# Side chains at the interface of a minibinder and a DUF2255 protein

The target was a DUF2255 family protein from Weeksellaceae: MTKQEFKESIDSEILTGIKAGTDDHRFLDIWMVIVDDRIFARSWGIAERSWYNTFLNNENGKIKSGDKVFNIKAKIPEDLYELEEPINNAYMKTYDFGTNAFFAKGLAGKKHVEKTMEFILEDEVV

The starting design was a 64-residue minibinder: MLEEIKEYLKNPENLDKVIRILKKAMPELDMTREEFFELAVEYIQFNIKEGKTFEEIKREVAPV

Backbone model:
């Protein structure tokens, strides 16, 4: 599967699996958005073992969308403030319905904006 | 209204039902019961601000 096809798969799903670090645990379902062909997620997790905090200490991880898995590197985007509104809009476009609406609007809060991570796709896990 | 919301959520069954709803939408939530209580208050307040009555919210929380 190409990286472009994988990003389209992520963009079509409500929940996408993440593994942070070299952990052998199950994929954790989180929200992801695509903005300008780049992959982002904001964390609700406040626990030290959150996926966000794990990536701060180990940039390596995996993303699962459908039955496909890619290795990734996580980074904090250097253009975080320029991305704030486009990412807010992407969350509202995908998630502003039902119970999700509470969280979609909440993710625009400063404490969640500050926990924005970008995922760079590496090789597919075959 | 806030006191009524808190009193509703002090019932463990009501809080558990709201937690289930919240975790279904955001599976990554890893919170203490006290933190979930505060989030549940915010969730109910959000729905009231969006135009639902407290009775409508209780009905939506109650059964599955």
């Amino acid at each position: 599967m190409t990286k472009q096809e994988f990003k389209e798969s992520i963009d079509s799903e409500i929940l996408t699996g993440i593994k942070a670090g070299t952990d052998d645990h199950r994929f954790l379902d989180i929200w992801m958005v695509i903005v300008d062909d780049r992959i982002f997620a904001r964390s609700w997790g406040i626990a030290e073992r959150s996926w966000y905090n794990t990536f701060l200490n180990n940039e390596n991880g995996k993303i699962k969308s459908g039955d496909k898995v890619f290795n990734i590197k996580a980074k904090i985007p250097e253009d975080l403030y320029e991305l704030e509104e486009p990412i807010n809009n992407a969350y509202m476009k995908t998630y502003d319905f039902g119970t999700n609406a509470f969280f979609a609007k909440g993710l625009a809060g400063k404490k969640h904006v500050e926990k924005t991570m970008e995922f760079i796709l590496e090789d597919e896990v075959v | 209204m806030l006191e009524e919301i808190k009193e509703y959520l002090k019932n463990p069954e009501n809080l558990d039902k709201v937690i289930r709803i919240l975790k279904k939408a955001m599976p990554e939530l890893d919170m203490t019961r006290e933190e979930f209580f505060e989030l549940a208050v915010e969730y109910i307040q959000f729905n009231i601000k969006e135009g639902k009555t407290f009775e409508e919210i209780k009905r939506e929380v109650a059964p599955v």

The site on the target had two adjoining parts. A helical stretch presented T99, A101, F102, F103 and K105, while beside it lay L15, residues 28 to 31, the loop from S43 to G45, and W51. The binder met this surface with helices 2 and 3 and the loop between them.

All structures and binding outcomes here were in silico predictions from a model's view of the interface, not measurements. Each variant was made from the parent sequence, meaning the best design up to that point.

## The rim at T99 and the binder's helices

The first change, I21->M, replaced a helix 2 isoleucine that rested against target T99. It was expected to leave affinity about the same and was not kept. The methionine only grazed T99, suggesting that close packing from this position mattered little.

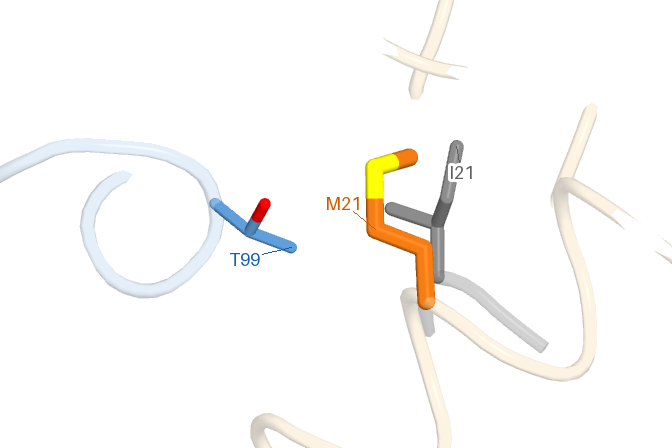
I21->M beside target T99, with the old side chain in gray, the new one in orange and the target in blue. In every panel, a dashed line is a polar contact in that particular model; the description keeps to bonds found in a majority of the models.

P63->A altered a proline in helix 4 that had no stable contact with the target. This variant was expected to enhance affinity and became the parent sequence. The alanine made no lasting contact either. Because proline lacks the amide hydrogen used in helical hydrogen bonds, alanine may have suited the helix better.

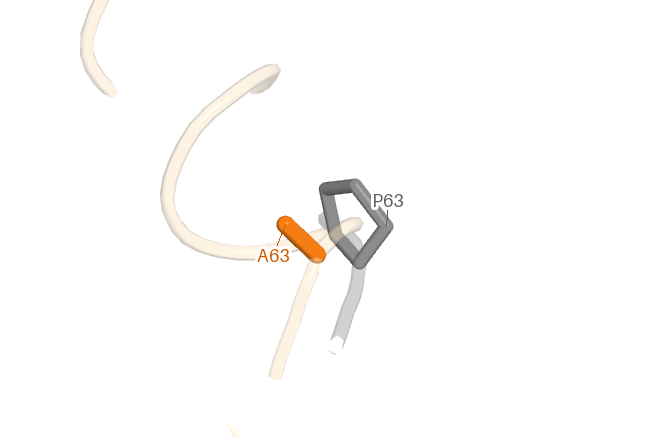
P63->A, with no target residue near enough to show.

In helix 3, L39->K and Y43->N were made together. Both original residues lay against target F102, and the tyrosine also reached T99. The pair was expected to reduce affinity sharply and was discarded. Both new side chains still met F102, but the asparagine no longer touched T99. A charge and a short amide were probably poor cover for an aromatic ring, though their effects could not be separated.

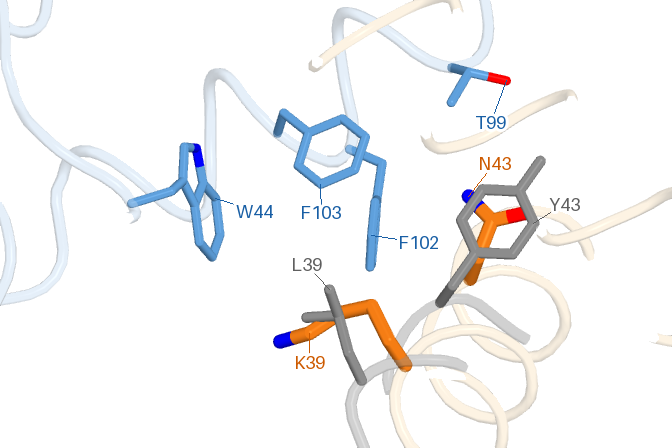
L39->K and Y43->N among target W44, T99, F102 and F103.

The next variant combined D16->S in helix 2 with I57->V in helix 4, where neither original residue consistently touched the target. Enhanced affinity was predicted, and both changes were carried forward. The new residues also stayed out of the interface, while binder A25 and Y43 lost their packing against target T99. The contacts did not explain the gain, and neither change could be credited alone.

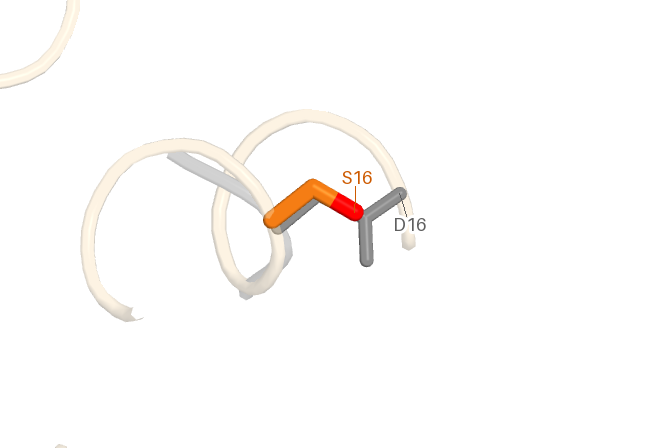
D16->S, with no target residue close enough to appear.

I21->M was then tried in this new parent sequence, where the isoleucine still leaned on target T99. This time it was expected to enhance affinity, and it was retained. The methionine again only brushed T99, but binder A25 and Y43 regained their packing there, and Y43 added a hydrogen bond to it. The benefit therefore seemed indirect and dependent on the rest of the sequence.

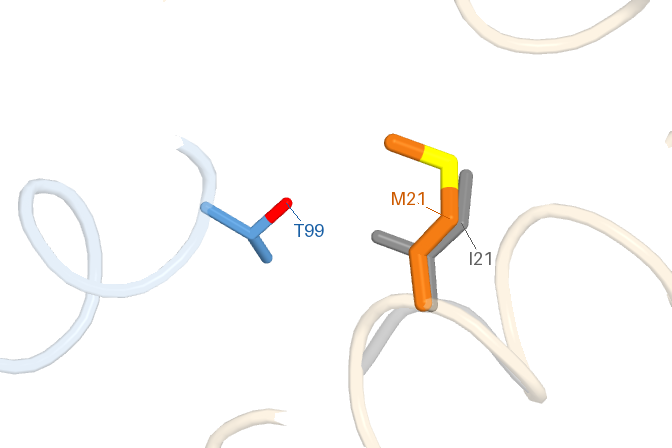
I21->M next to target T99.

## Helix 3 against F102

E42->I and F46->M changed two binder residues that touched target F102, with the phenylalanine also spanning A101 and K105. A large reduction in affinity was expected, so the parent sequence stood. The isoleucine kept the F102 contact, and the methionine met F102 and K105 but missed A101. Losing the broad aromatic face was a plausible cause, although the change at position 42 may have contributed.

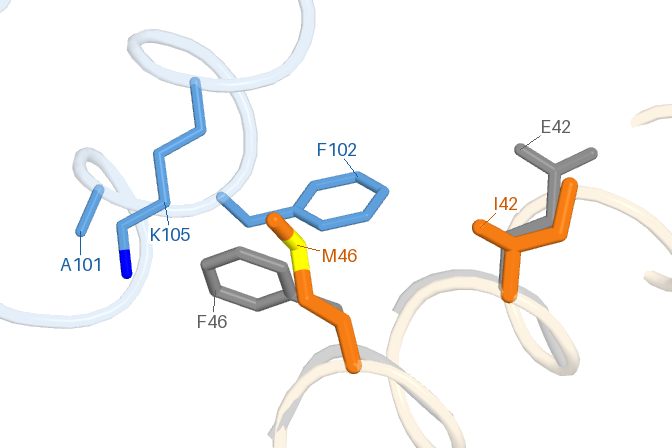
E42->I and F46->M opposite target A101, F102 and K105.

## The binder loop at W44 and W51

Binder L29, in the loop, nestled against target W44 and F103. The change L29->E was expected to reduce affinity greatly and was dropped. The variant could not be placed on the target with confidence, so its contacts were unknown. Burying a carboxylate between two aromatic side chains would probably have been costly.

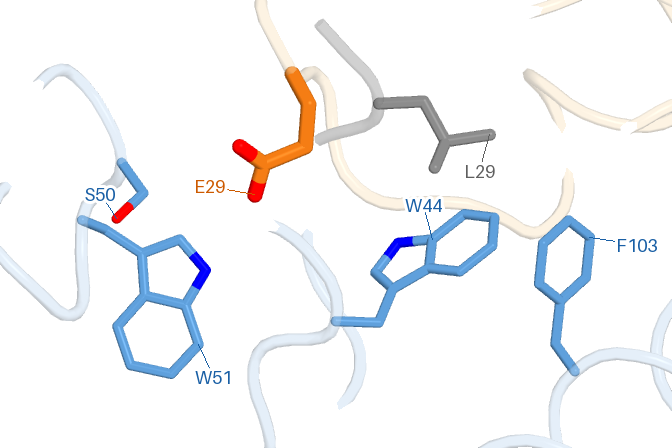
L29->E with target W44, S50, W51 and F103.

L29->Y put an aromatic ring in place of the same leucine. Here too, predicted affinity fell far below that of the parent sequence. The tyrosine touched target W44 but not F103, which binder L39 now contacted. Together, the two replacements suggested that this spot called for leucine's size and shape as well as a nonpolar surface.

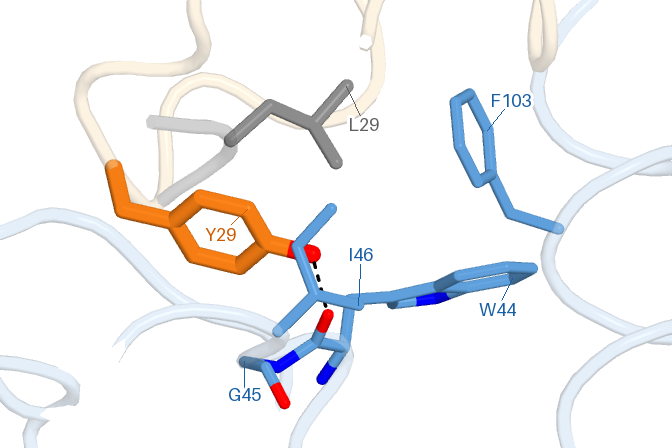
L29->Y with target W44, G45, I46 and F103.

Next came E28->H. This binder glutamate lay along target L28, I30, W44 and W51, and formed hydrogen bonds to S43, W51 and the backbone of W44 and G45. The change was expected to reduce affinity severely and was rejected. Histidine kept the packing against target L28, I30 and W51 but made none of the hydrogen bonds. Its ring probably could not match a carboxylate's ability to accept bonds from several donors at once.

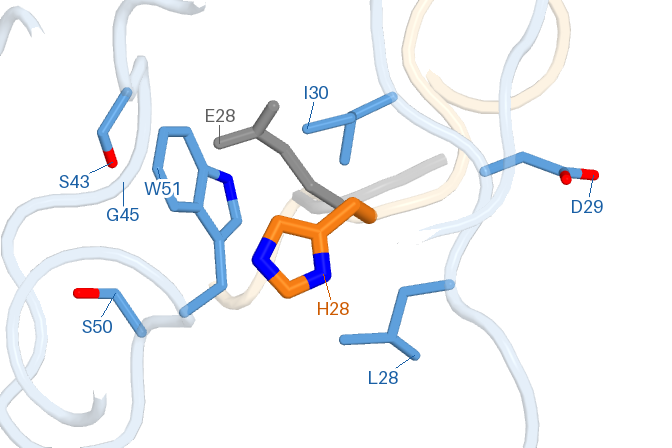
E28->H near target L28, I30, S43, G45 and W51.

## The rim at K105

E50->D shortened a helix 3 glutamate that formed a salt bridge with target K105. Affinity was expected to be essentially unchanged, and the parent sequence kept its glutamate. The aspartate had no persistent target contact, so the bridge appeared to contribute little, as is common for ion pairs exposed to water.

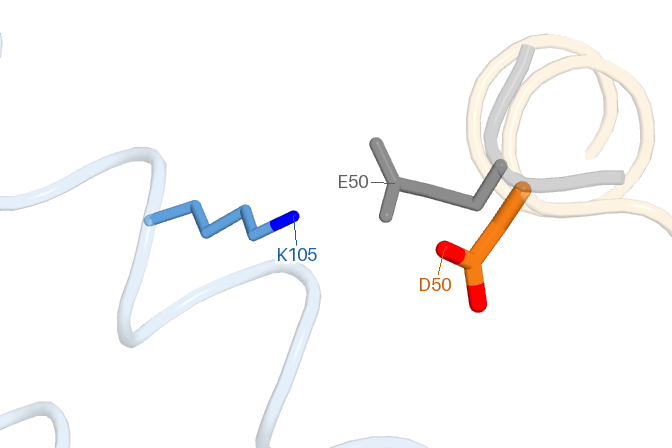
E50->D beside target K105.

## The loop and its flanking helices

P27->K and E28->Q were combined in the binder loop. The proline had touched target L15 and D29, and the glutamate had made the hydrogen bonds around W44. The prediction was for much reduced affinity, and neither change was kept. Lysine preserved the proline's contacts. Glutamine still bonded to target W51 and the W44 and G45 backbone, but lost the S43 bond and the packing against L28, I30 and W51. Either the missing negative charge or a loop loosened by the loss of proline could have been responsible.

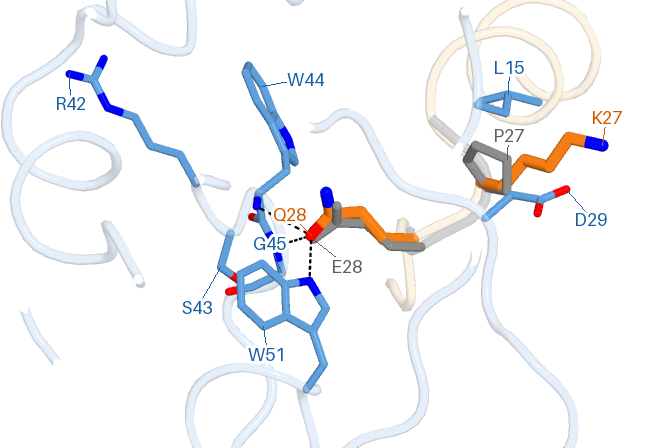
P27->K and E28->Q with target L15, D29, S43, W44, G45 and W51.

E28->Q was then paired with Y43->W, replacing the tyrosine that bonded to target T99 and covered T99 and F102. This variant was expected to reduce affinity and was set aside. The glutamine kept its bonds to target W51 and the W44 backbone, but not those to S43 and G45. The tryptophan touched only F102, and binder L22 and M26 came away from target F102 and W44, respectively. Both changed positions lost hydrogen bonds, so either might have accounted for the decline.

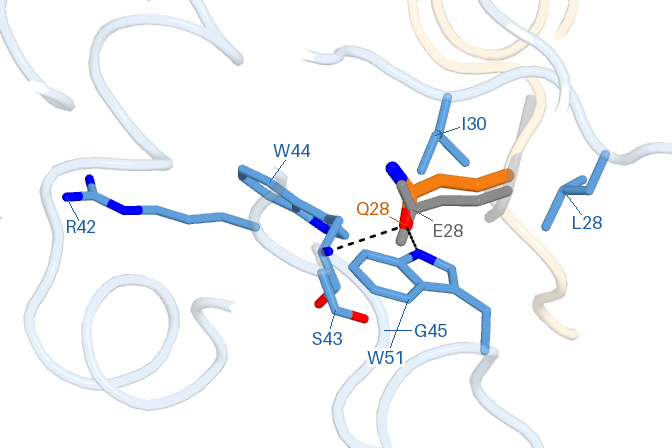
E28->Q amid target L28, I30, S43, W44, G45 and W51.

In helix 2, L22->H replaced a leucine that contacted target F102 and F103. No appreciable shift in affinity was expected, and the leucine stayed. Histidine touched only F103, which binder L39 now also reached. Binder A25 left target T99 and N100, and binder E28 lost its bond to the G45 backbone. The contacts did not make clear why these losses were tolerated.

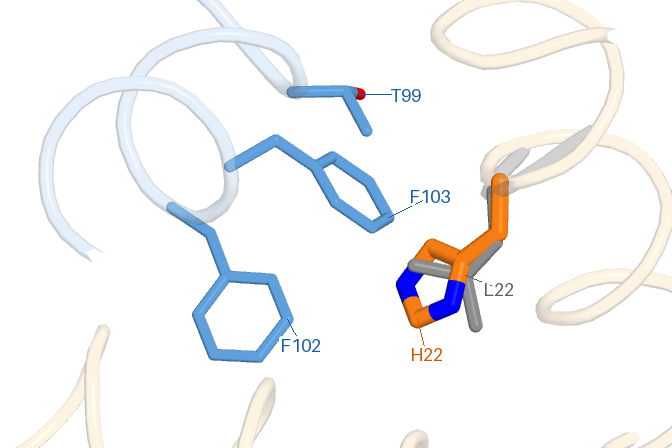
L22->H facing target T99, F102 and F103.

Y43->E changed only the helix 3 tyrosine that spanned target T99 and F102. It was expected to reduce affinity steeply and was not adopted. No reliable bound arrangement emerged. As with asparagine and tryptophan at this position, the likely shortcoming was an inability to both cover F102 and bond to T99, here compounded by a charge beside the target's ring.

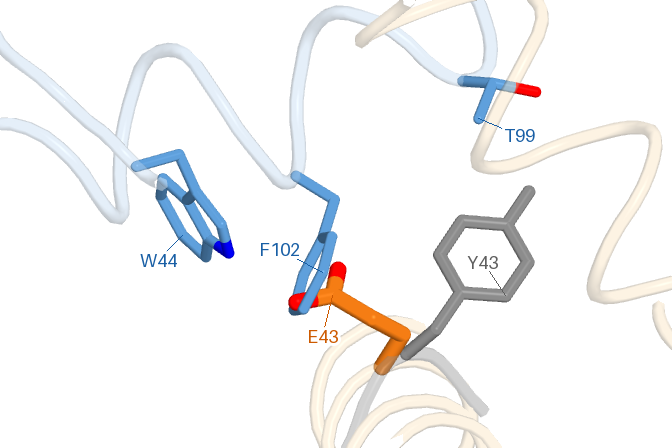
Y43->E laid onto the pose of the parent sequence, with target W44, T99 and F102.

E28->D shortened the hydrogen-bonding loop glutamate, while E42->Y replaced the helix 3 glutamate lying against target F102. Together they were expected to cause a large loss of affinity, leaving the parent sequence in place. The tyrosine still met F102. The aspartate packed against target L28, I30 and W51 but bonded only to W51, and binder M26 lost contact with target W44. The shorter acid probably could not reach the target's loop, although the tyrosine's share in the result was unknown.

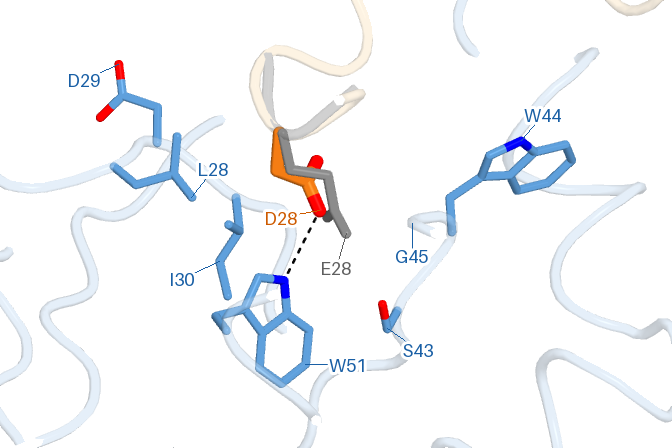
E28->D among target L28, I30, S43, W44, G45 and W51.

L22->F and E42->R altered two binder residues in contact with target F102, the leucine also touching F103. Reduced affinity was expected, and the variant was passed over. The new phenylalanine met only F103, while the arginine stayed on F102. Binder E28 lost its bond to target G45, and binder Y43 its bond to T99. The bulkier residues may have nudged the binder out of register, or the arginine's charge may have been unwelcome near target K105.

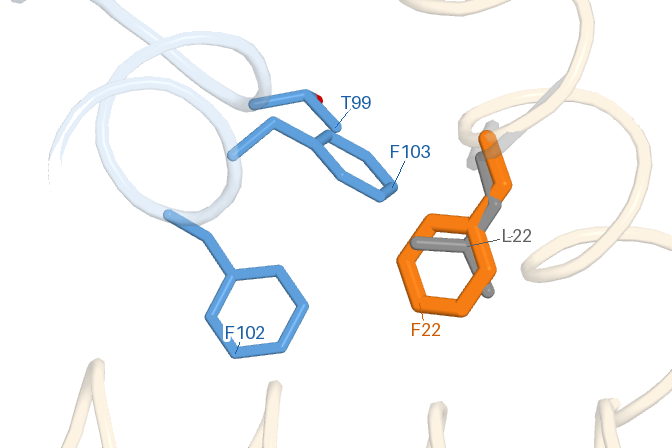
L22->F facing target T99, F102 and F103.

## The interface as a whole

The best design carried D16->S, I21->M, I57->V and P63->A: MLEEIKEYLKNPENLSKVIRMLKKAMPELDMTREEFFELAVEYIQFNIKEGKTFEEVKREVAAV

It was expected to have greatly enhanced affinity over the starting design, and its interface was predicted with confidence. That interface included a salt bridge from binder D30 to target R49, absent at the start. None of the four changed residues did more than graze the target, so the gains probably came from how the binder presented side chains it already had.

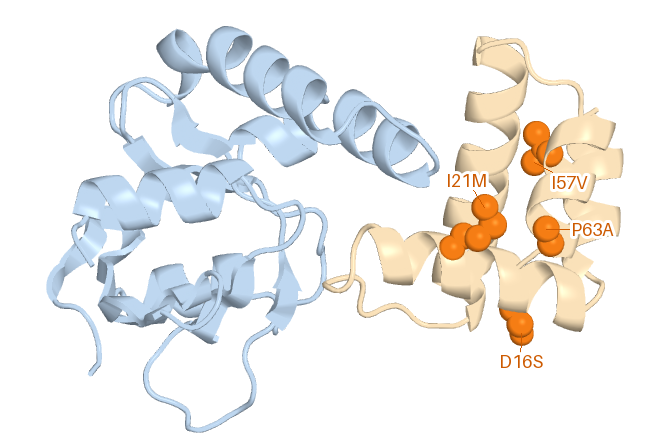
The final complex, with the target in pale blue, the binder in pale orange and the side chains that differ from the start as orange spheres.

In the binder loop, the predictions favored glutamate at position 28, apparently for the reach and hydrogen bonding needed to engage target S43, W51 and the W44 and G45 backbone. Histidine fared badly there, as did glutamine and aspartate to varying degrees, though those two were tested only alongside other changes. Position 29 favored leucine over an acid or a larger ring against target W44 and F103. Binder A25, whose backbone bonded to target W31, and binder M26, set among the target's aromatic rings, were never varied.

In helix 3, the predictions favored tyrosine at 43 to link target T99 and F102 and, on the evidence of paired changes only, leucine at 39 and phenylalanine at 46. Every variant that altered binder E42 fared worse, but none isolated it. Binder positions 22 and 50 tolerated histidine and aspartate, respectively. The things to avoid were dismantling the hydrogen bonds of binder E28, stripping aromatic cover from target F102, and putting an acid at binder position 29 or 43 against the target's aromatic patch.